Mutating a minibinder against a dinitrogenase iron-molybdenum cofactor biosynthesis protein

The binder covers an exposed β-strand and the loops beside it on a dinitrogenase iron-molybdenum cofactor biosynthesis protein from Desulfovibrionaceae. This surface offers free backbone groups and a run of valines, with acidic residues around the rim. The structures are all modeled, so every effect on binding is a prediction rather than a measurement.

Target sequence: MQQRILIPILDNEIAPRFDLATDVLIISLVWVDGKIVDREDKVVVLDHPSPEAVCRLVIVHTVNTVICGGIEGEYYDFLVWKGAEVIDDVVGSTADAMSVLLAGELESGMILQRGDSW

Starting binder, 81 residues: SRSLILPISESSRDRVRYFLREFLGERGEELFERMDAIGMDNLTVDDLREILAEFSDVVEDVSVYEEDGLVVAEFAVRPPQ

Predicted structure:
Amino acid sequence: MQQRILIPILDNEIAPRFDLATDVLIISLVWVDGKIVDREDKVVVLDHPSPEAVCRLVIVHTVNTVICGGIEGEYYDFLVWKGAEVIDDVVGSTADAMSVLLAGELESGMILQRGDSW
Amino acid sequence: SRSLILPISESSRDRVRYFLREFLGERGEELFERMDAIGMDNLTVDDLREILAEFSDVVEDVSVYEEDGLVVAEFAVRPPQ
């Protein structure tokens, strides 16, 4: 089973704004018998910020889940309409977001600094 | 495994450098310096293919093509060992 997660990024952090992200991290997971048996991380650099390009990557790569920061409603609604789960207003590193997602605990609005409470 | 898709231009220059260093370490900085010596807007598909062939110790599955008027490099990071 394939699972694909897309995260608009700034370096190794979730981009604070979906529409201003300059790069996109796409994580592909292969599940066998409830275990991850393979993982591929792909970074797509964008020549310029383009939320339309990010939305196209969601479609082209058959993305299941988008993890992002702030996102305008038109892009949120489009991605949900295309069948993606959108977990928005997340703050933190991509590594922390993936750990919390795979634990089944990631929700919109989470702040994921080391010691992810304040 | 890890891979990169890098459109090559002066607009992407600093982010290309960042991800080359992040994914390839010191060899990534060396690769960037070879590209920058030609000029990010001056690199051709053939130039970049020749440069990347010299870095086969750290990259694999290299594809270089033109898209929307930009030269694009796509490759995977070679696992250590």

The binder's first strand pairs with the target strand, with Ser1, Ser3 and Ile5 making backbone hydrogen bonds to target Arg39, Asp41, Val43 and Val45. Its first helix lies alongside, resting Phe19 and Phe23 on the valine patch and linking Arg15 to target Asp23 by a salt bridge. Each mutant is made from the incumbent, the best binder design so far.

1. Ser9Asp+Glu74Val is a far poorer predicted binder than the start. Binder Ser9, in a loop, hydrogen-bonds to target Asp47, while Glu74 on the binder's third strand only grazes target Lys42. The mutant cannot be placed reliably. Repulsion between the aspartates is plausible, but either mutation could be responsible.

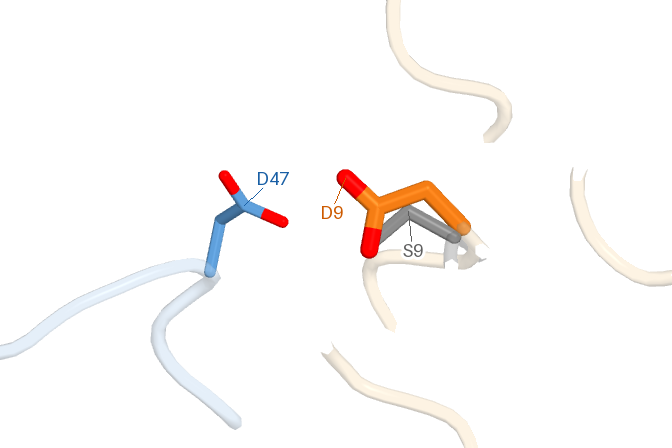
Ser9Asp overlaid on the earlier pose near target Asp47, with the old side chain gray, the new one orange and the target blue. In every panel, a dashed line is a polar contact in that particular model; the discussion ignores those that don't recur across predictions.

2. Ser3Asn+Leu4Arg is much less likely to bind, by the model. In the incumbent, Ser3 pairs with the backbone of target Asp41 and Val43, and Leu4 leans on that valine. The mutant sits differently, with neither position holding a lasting contact. A charge facing the valine patch may be what disrupts the pairing.

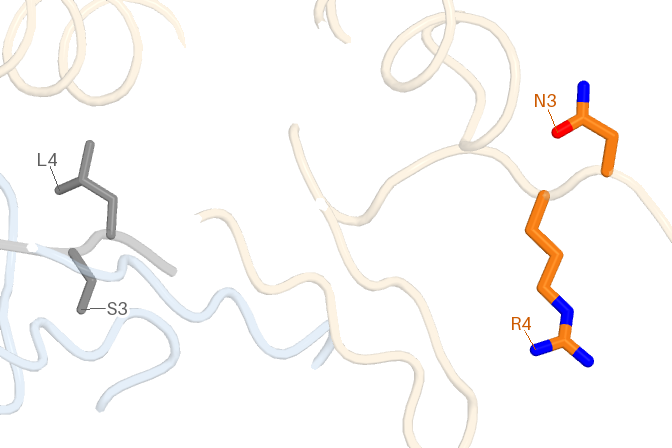
Ser3Asn+Leu4Arg, with the old binder overlaid on the new pose and no target residue near enough to draw.

3. Arg15Met+Phe23Asn, both in the first helix, gives a far poorer predicted binder, with no dependable pose. Besides its salt bridge, binder Arg15 hydrogen-bonds to the backbone of target Thr22, Leu46 and Asp47, which a methionine side chain cannot do. Asparagine also replaces a ring covering target Val43, so polar and nonpolar losses may both contribute.

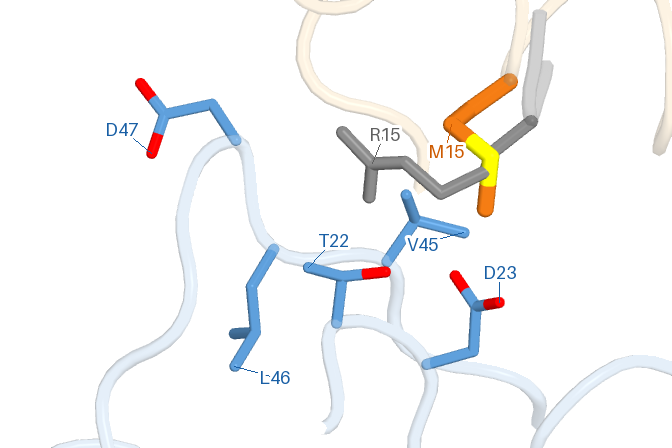
Arg15Met with target Thr22, Asp23, Val45, Leu46 and Asp47.

4. With Arg2Lys+Ser9Lys, the model makes binding much less likely. Binder position 2 only brushes target Asp41 before and after. Lys9 gives up the serine's hydrogen bond to target Asp47 without forming a salt bridge, and binder Arg15 loses its bond to that residue's backbone. Opposite charges at position 9 have now both accompanied a large loss, suggesting that fit matters more than charge there.

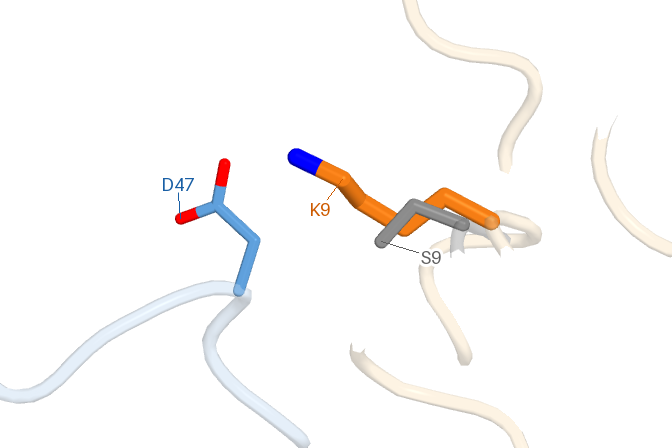
Ser9Lys beside target Asp47.

5. Phe23Val alone produces a far poorer predicted binder. The incumbent's ring lies against target Val43, and with valine in its place the binder has no well-defined pose. Valine is short and a weak helix former, so it may undermine the binder's own packing as well as the interface.

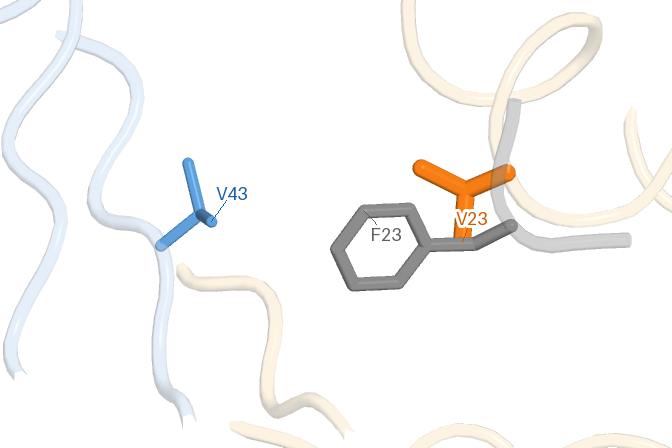
Phe23Val beside target Val43.

6. Ile5Met+Ser11Ala is about as likely to bind as the incumbent, by the model, and is not kept. Met5 retains the backbone bonds and the contact with target Val44 but leaves target Lys42, while binder Pro7 picks up target Leu46. Helix position 11 stays at the fringe of target Asp47. The preserved strand pairing probably accounts for the tolerance.

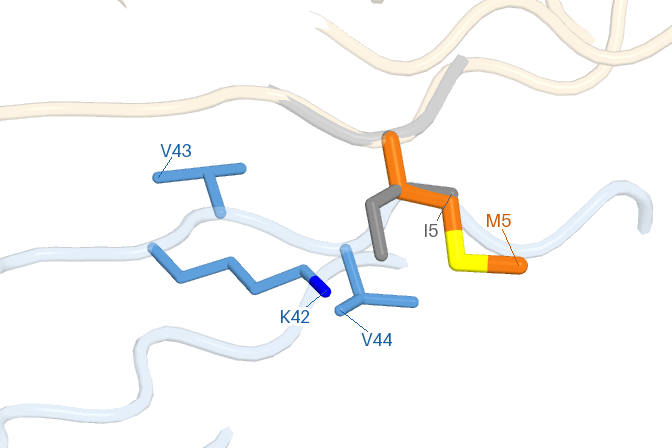
Ile5Met with target Lys42, Val43 and Val44.

7. Ser12Trp+Arg15Met is a much poorer predicted binder. The binder moves to another site, with Trp12 against target Glu74, Asp77, Phe78 and Trp81, and Met15 against target Glu52, Cys55, Tyr75 and Phe78. Binder Ser12 originally just skims target Val45 and Asp47. Added bulk there, loss of the arginine's bonds, or both may disfavor the original site.

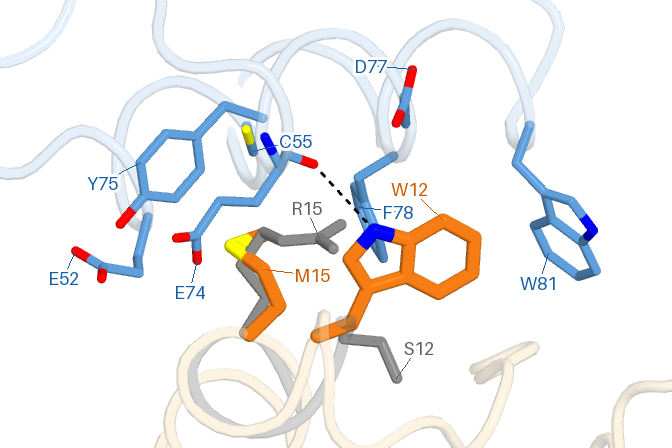
Ser12Trp+Arg15Met, with the old binder overlaid on the new pose, among target residues including Glu52, Tyr75, Phe78 and Trp81.

8. Pro7Phe+Leu48Met is a better predicted binder and becomes the incumbent. Pro7, on the binder's first strand, touches target Val45 but has no amide hydrogen to donate. Phe7 adds a backbone hydrogen bond to that valine and contacts target Val44, Val45 and Leu46. Position 48, in the binder's third helix, has no persistent target contact either way. Extended strand pairing is the likely explanation, although the mutations are not tested separately.

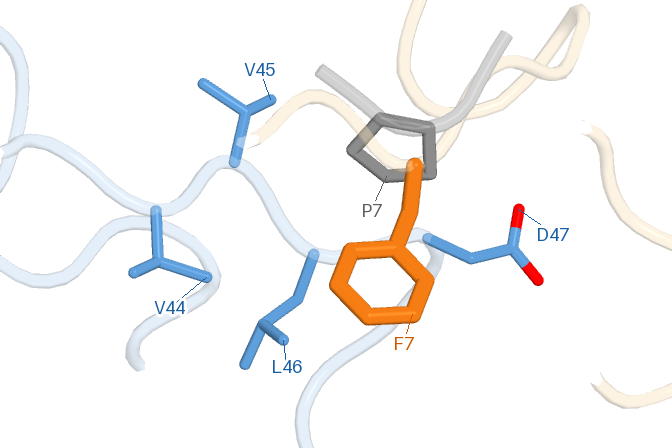
Pro7Phe with target Val44, Val45, Leu46 and Asp47.

9. Ser1Met+Tyr18Phe leaves predicted binding essentially unchanged, so the incumbent stays. Met1 keeps the backbone bonds to target Arg39 and Asp41 and adds contact with target Glu40. Phe18 meets target Asp11 as the tyrosine does, which suggests that the hydroxyl contributes little.

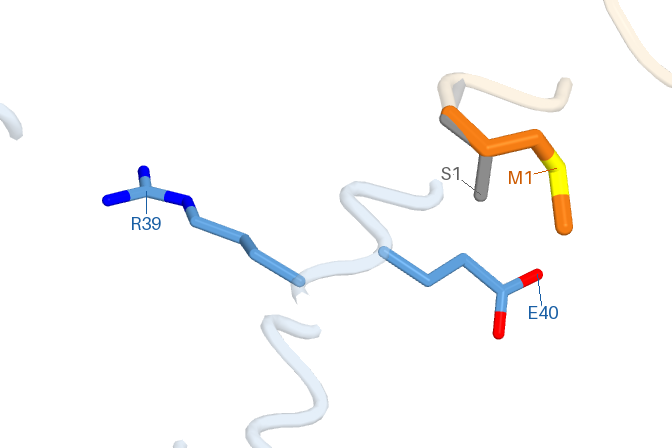
Ser1Met with target Arg39 and Glu40.

10. Leu4Phe is neither a better nor a poorer predicted binder and is set aside. The leucine sits against target Val43, whereas the ring hardly engages it. Binder Ser3 gains a hydrogen bond to target Lys42, so small changes may be cancelling.

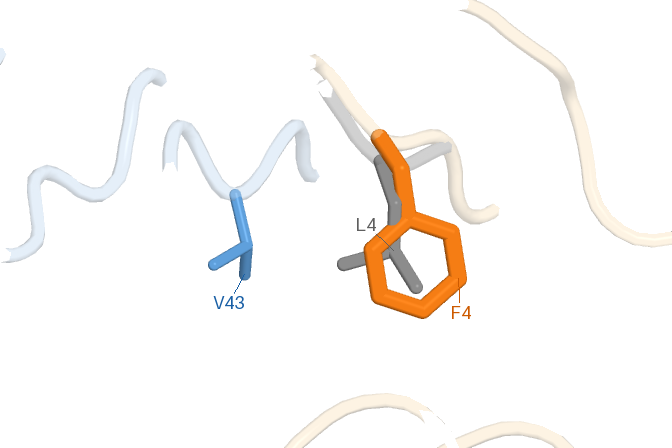
Leu4Phe beside target Val43.

11. By the model, Ser3Arg is about as likely to bind as the incumbent, which stands. The backbone bonds to target Asp41 and Val43 survive. Arginine trades the serine's hydrogen bond to target Glu40 for packing along Glu40 and Lys42, where the target lysine's like charge may offset any benefit.

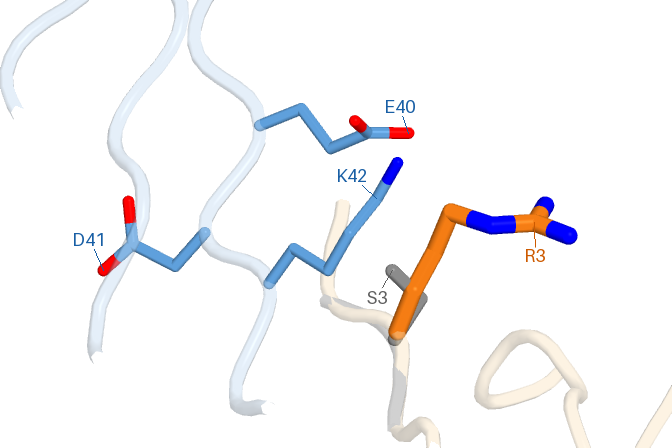
Ser3Arg with target Glu40, Asp41 and Lys42.

12. Leu6Val+Phe7Met makes a comparable predicted binder and is not carried forward. Val6 still contacts target Val45. Met7 lies on target Leu46 and Asp47 and leaves the valine side chains, but keeps the backbone bond to target Val45. That bond seems to matter more than an aromatic ring.

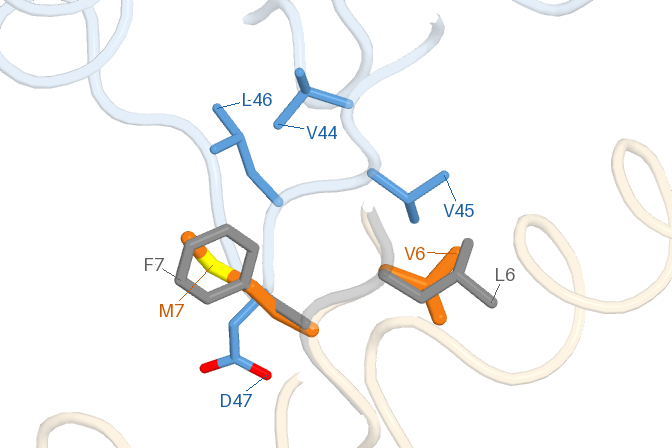
Leu6Val+Phe7Met with target Val44, Val45, Leu46 and Asp47.

13. Phe19Tyr is more likely to bind, by the model, and takes over as incumbent. The ring stays on target Asp23, Val43 and Val45 while giving up target Ile9 and Asp11. A hydroxyl may suit this border between valines and acidic rim, but no new hydrogen bond appears, and the contacts do not explain the gain.

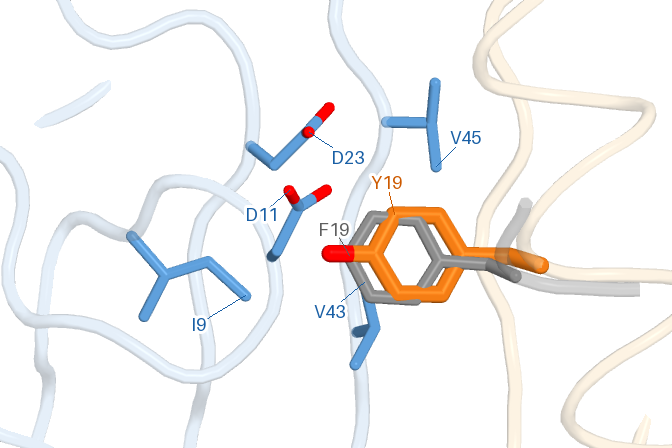
Phe19Tyr with target Ile9, Asp11, Asp23, Val43 and Val45.

14. Leu6Gln+Arg15Gln yields a far poorer predicted binder. The strand slips in register, with binder Arg2 taking over the backbone bonds of Ser1, and Gln6 pairing with target Val43 and Val45 where leucine simply rests on Val45. Gln15 hydrogen-bonds to target Asp11 and Asp23 but lacks the salt bridge and the bonds to target Thr22 and Leu46. The new bonds apparently cannot replace the original arrangement.

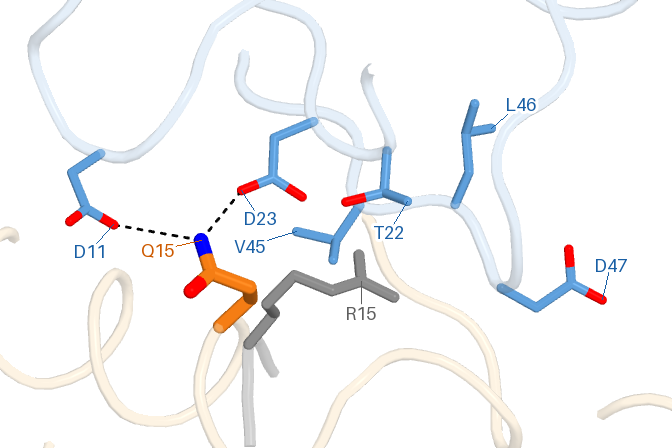
Arg15Gln among target residues including Asp11, Thr22, Asp23 and Leu46.

15. For Ile5Val+Phe7His, the modeled likelihood of binding is about level, and the incumbent remains. Val5 reproduces the isoleucine's contacts, and binder Tyr18 gains one with target Asp11. His7 lies along target Val45, Leu46 and Asp47 and preserves the backbone bond to Val45, again pointing to the main chain at this position.

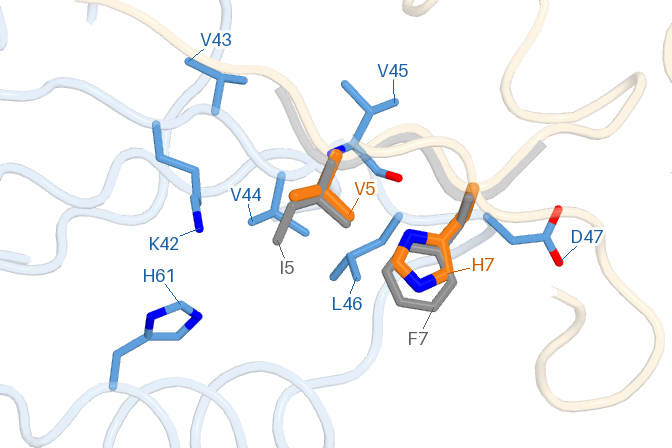
Ile5Val+Phe7His with target Lys42 through Asp47 and His61.

16. Leu4Phe, now on the Tyr19 background, is an equivalent predicted binder and is not adopted. This time the ring does settle on target Val43, while binder Phe23 loses that contact, so one may be standing in for the other. New hydrogen bonds from binder Ser3 to target Lys42 and binder Tyr19 to target Asp23 bring no net benefit.

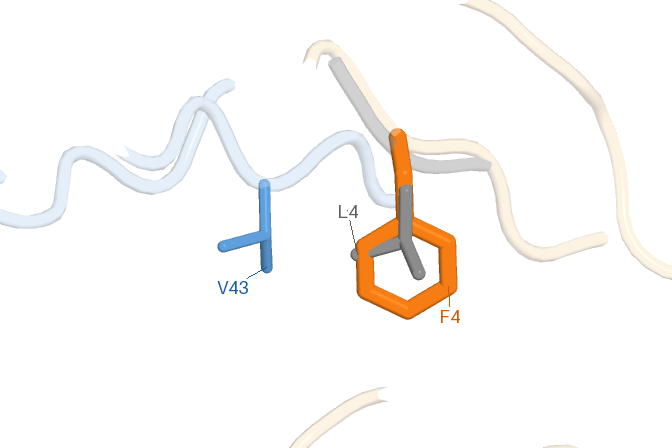
Leu4Phe next to target Val43.

17. Arg2Ser+Tyr19Leu is less likely to bind, by the model. Binder position 2 remains marginal to target Asp41. Leu19 loses the tyrosine's contact with target Asp23 and scarcely reaches target Val43 and Val45, while binder Ser3 loses its bond to target Glu40. Thinner coverage of the valines is the likeliest cause, though it is not isolated.

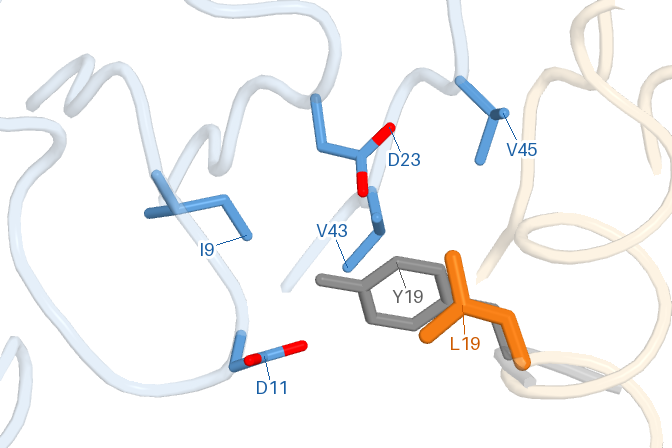
Tyr19Leu with target Ile9, Asp11, Asp23, Val43 and Val45.

18. Leu6Tyr+Ser12Gln is a much poorer predicted binder. Tyr6 stays on target Val45, and Gln12 reaches beyond the serine to hydrogen-bond with target Thr22 and the Leu46 backbone. Other polar contacts appear too, including a salt bridge from binder Arg15 to target Asp11. However, binder Phe7 loses its packing against target Val44 and Val45, and the arginine loses its bond to the target Thr22 backbone. The larger side chains may crowd out more valuable contacts.

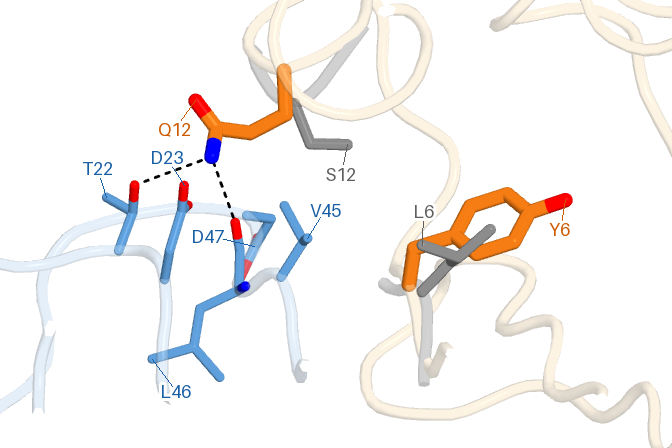
Leu6Tyr+Ser12Gln with target Thr22, Asp23, Val45, Leu46 and Asp47.

The best design overall is mutant 13, which carries Pro7Phe+Phe19Tyr+Leu48Met. It is a far better predicted binder than the start, and its interface is modeled with confidence.

Final binder: SRSLILFISESSRDRVRYYLREFLGERGEELFERMDAIGMDNLTVDDMREILAEFSDVVEDVSVYEEDGLVVAEFAVRPPQ

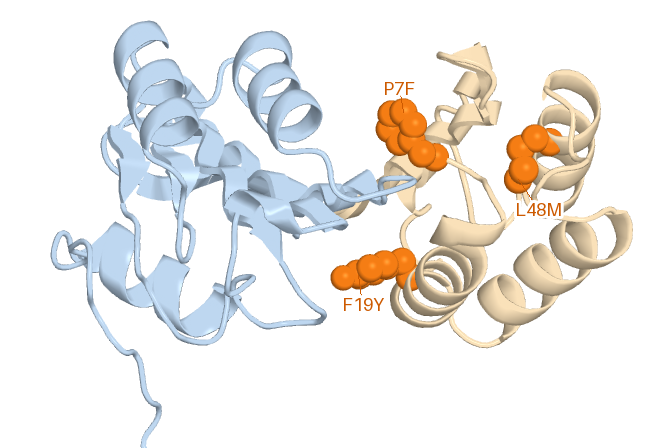
The final complex, with the target pale blue, the binder pale orange and the side chains changed by Pro7Phe+Phe19Tyr+Leu48Met as orange spheres.

Against this target, the predictions favor a strand paired in register with target Arg39 through Val45, using the backbone of binder positions 1, 3, 5 and 7. Those side chains have some latitude. Position 7 appears to want a free amide hydrogen, with phenylalanine, methionine and histidine all serving. Binder positions 4 and 6 face the valines and suit nonpolar residues: leucine or phenylalanine at 4, and leucine or valine at 6.

On the binder's helix, the predictions favor arginine at 15 to engage target Asp23 and the nearby loop backbones, an aromatic ring at 19, preferably tyrosine, and phenylalanine at 23. The clearest thing to avoid is a small residue at 23. On the evidence of paired mutations, the predictions also disfavor proline at 7, replacing Arg15, charged or polar residues at 4 and 6, charge at 9 and bulk at 12, even where such changes add hydrogen bonds.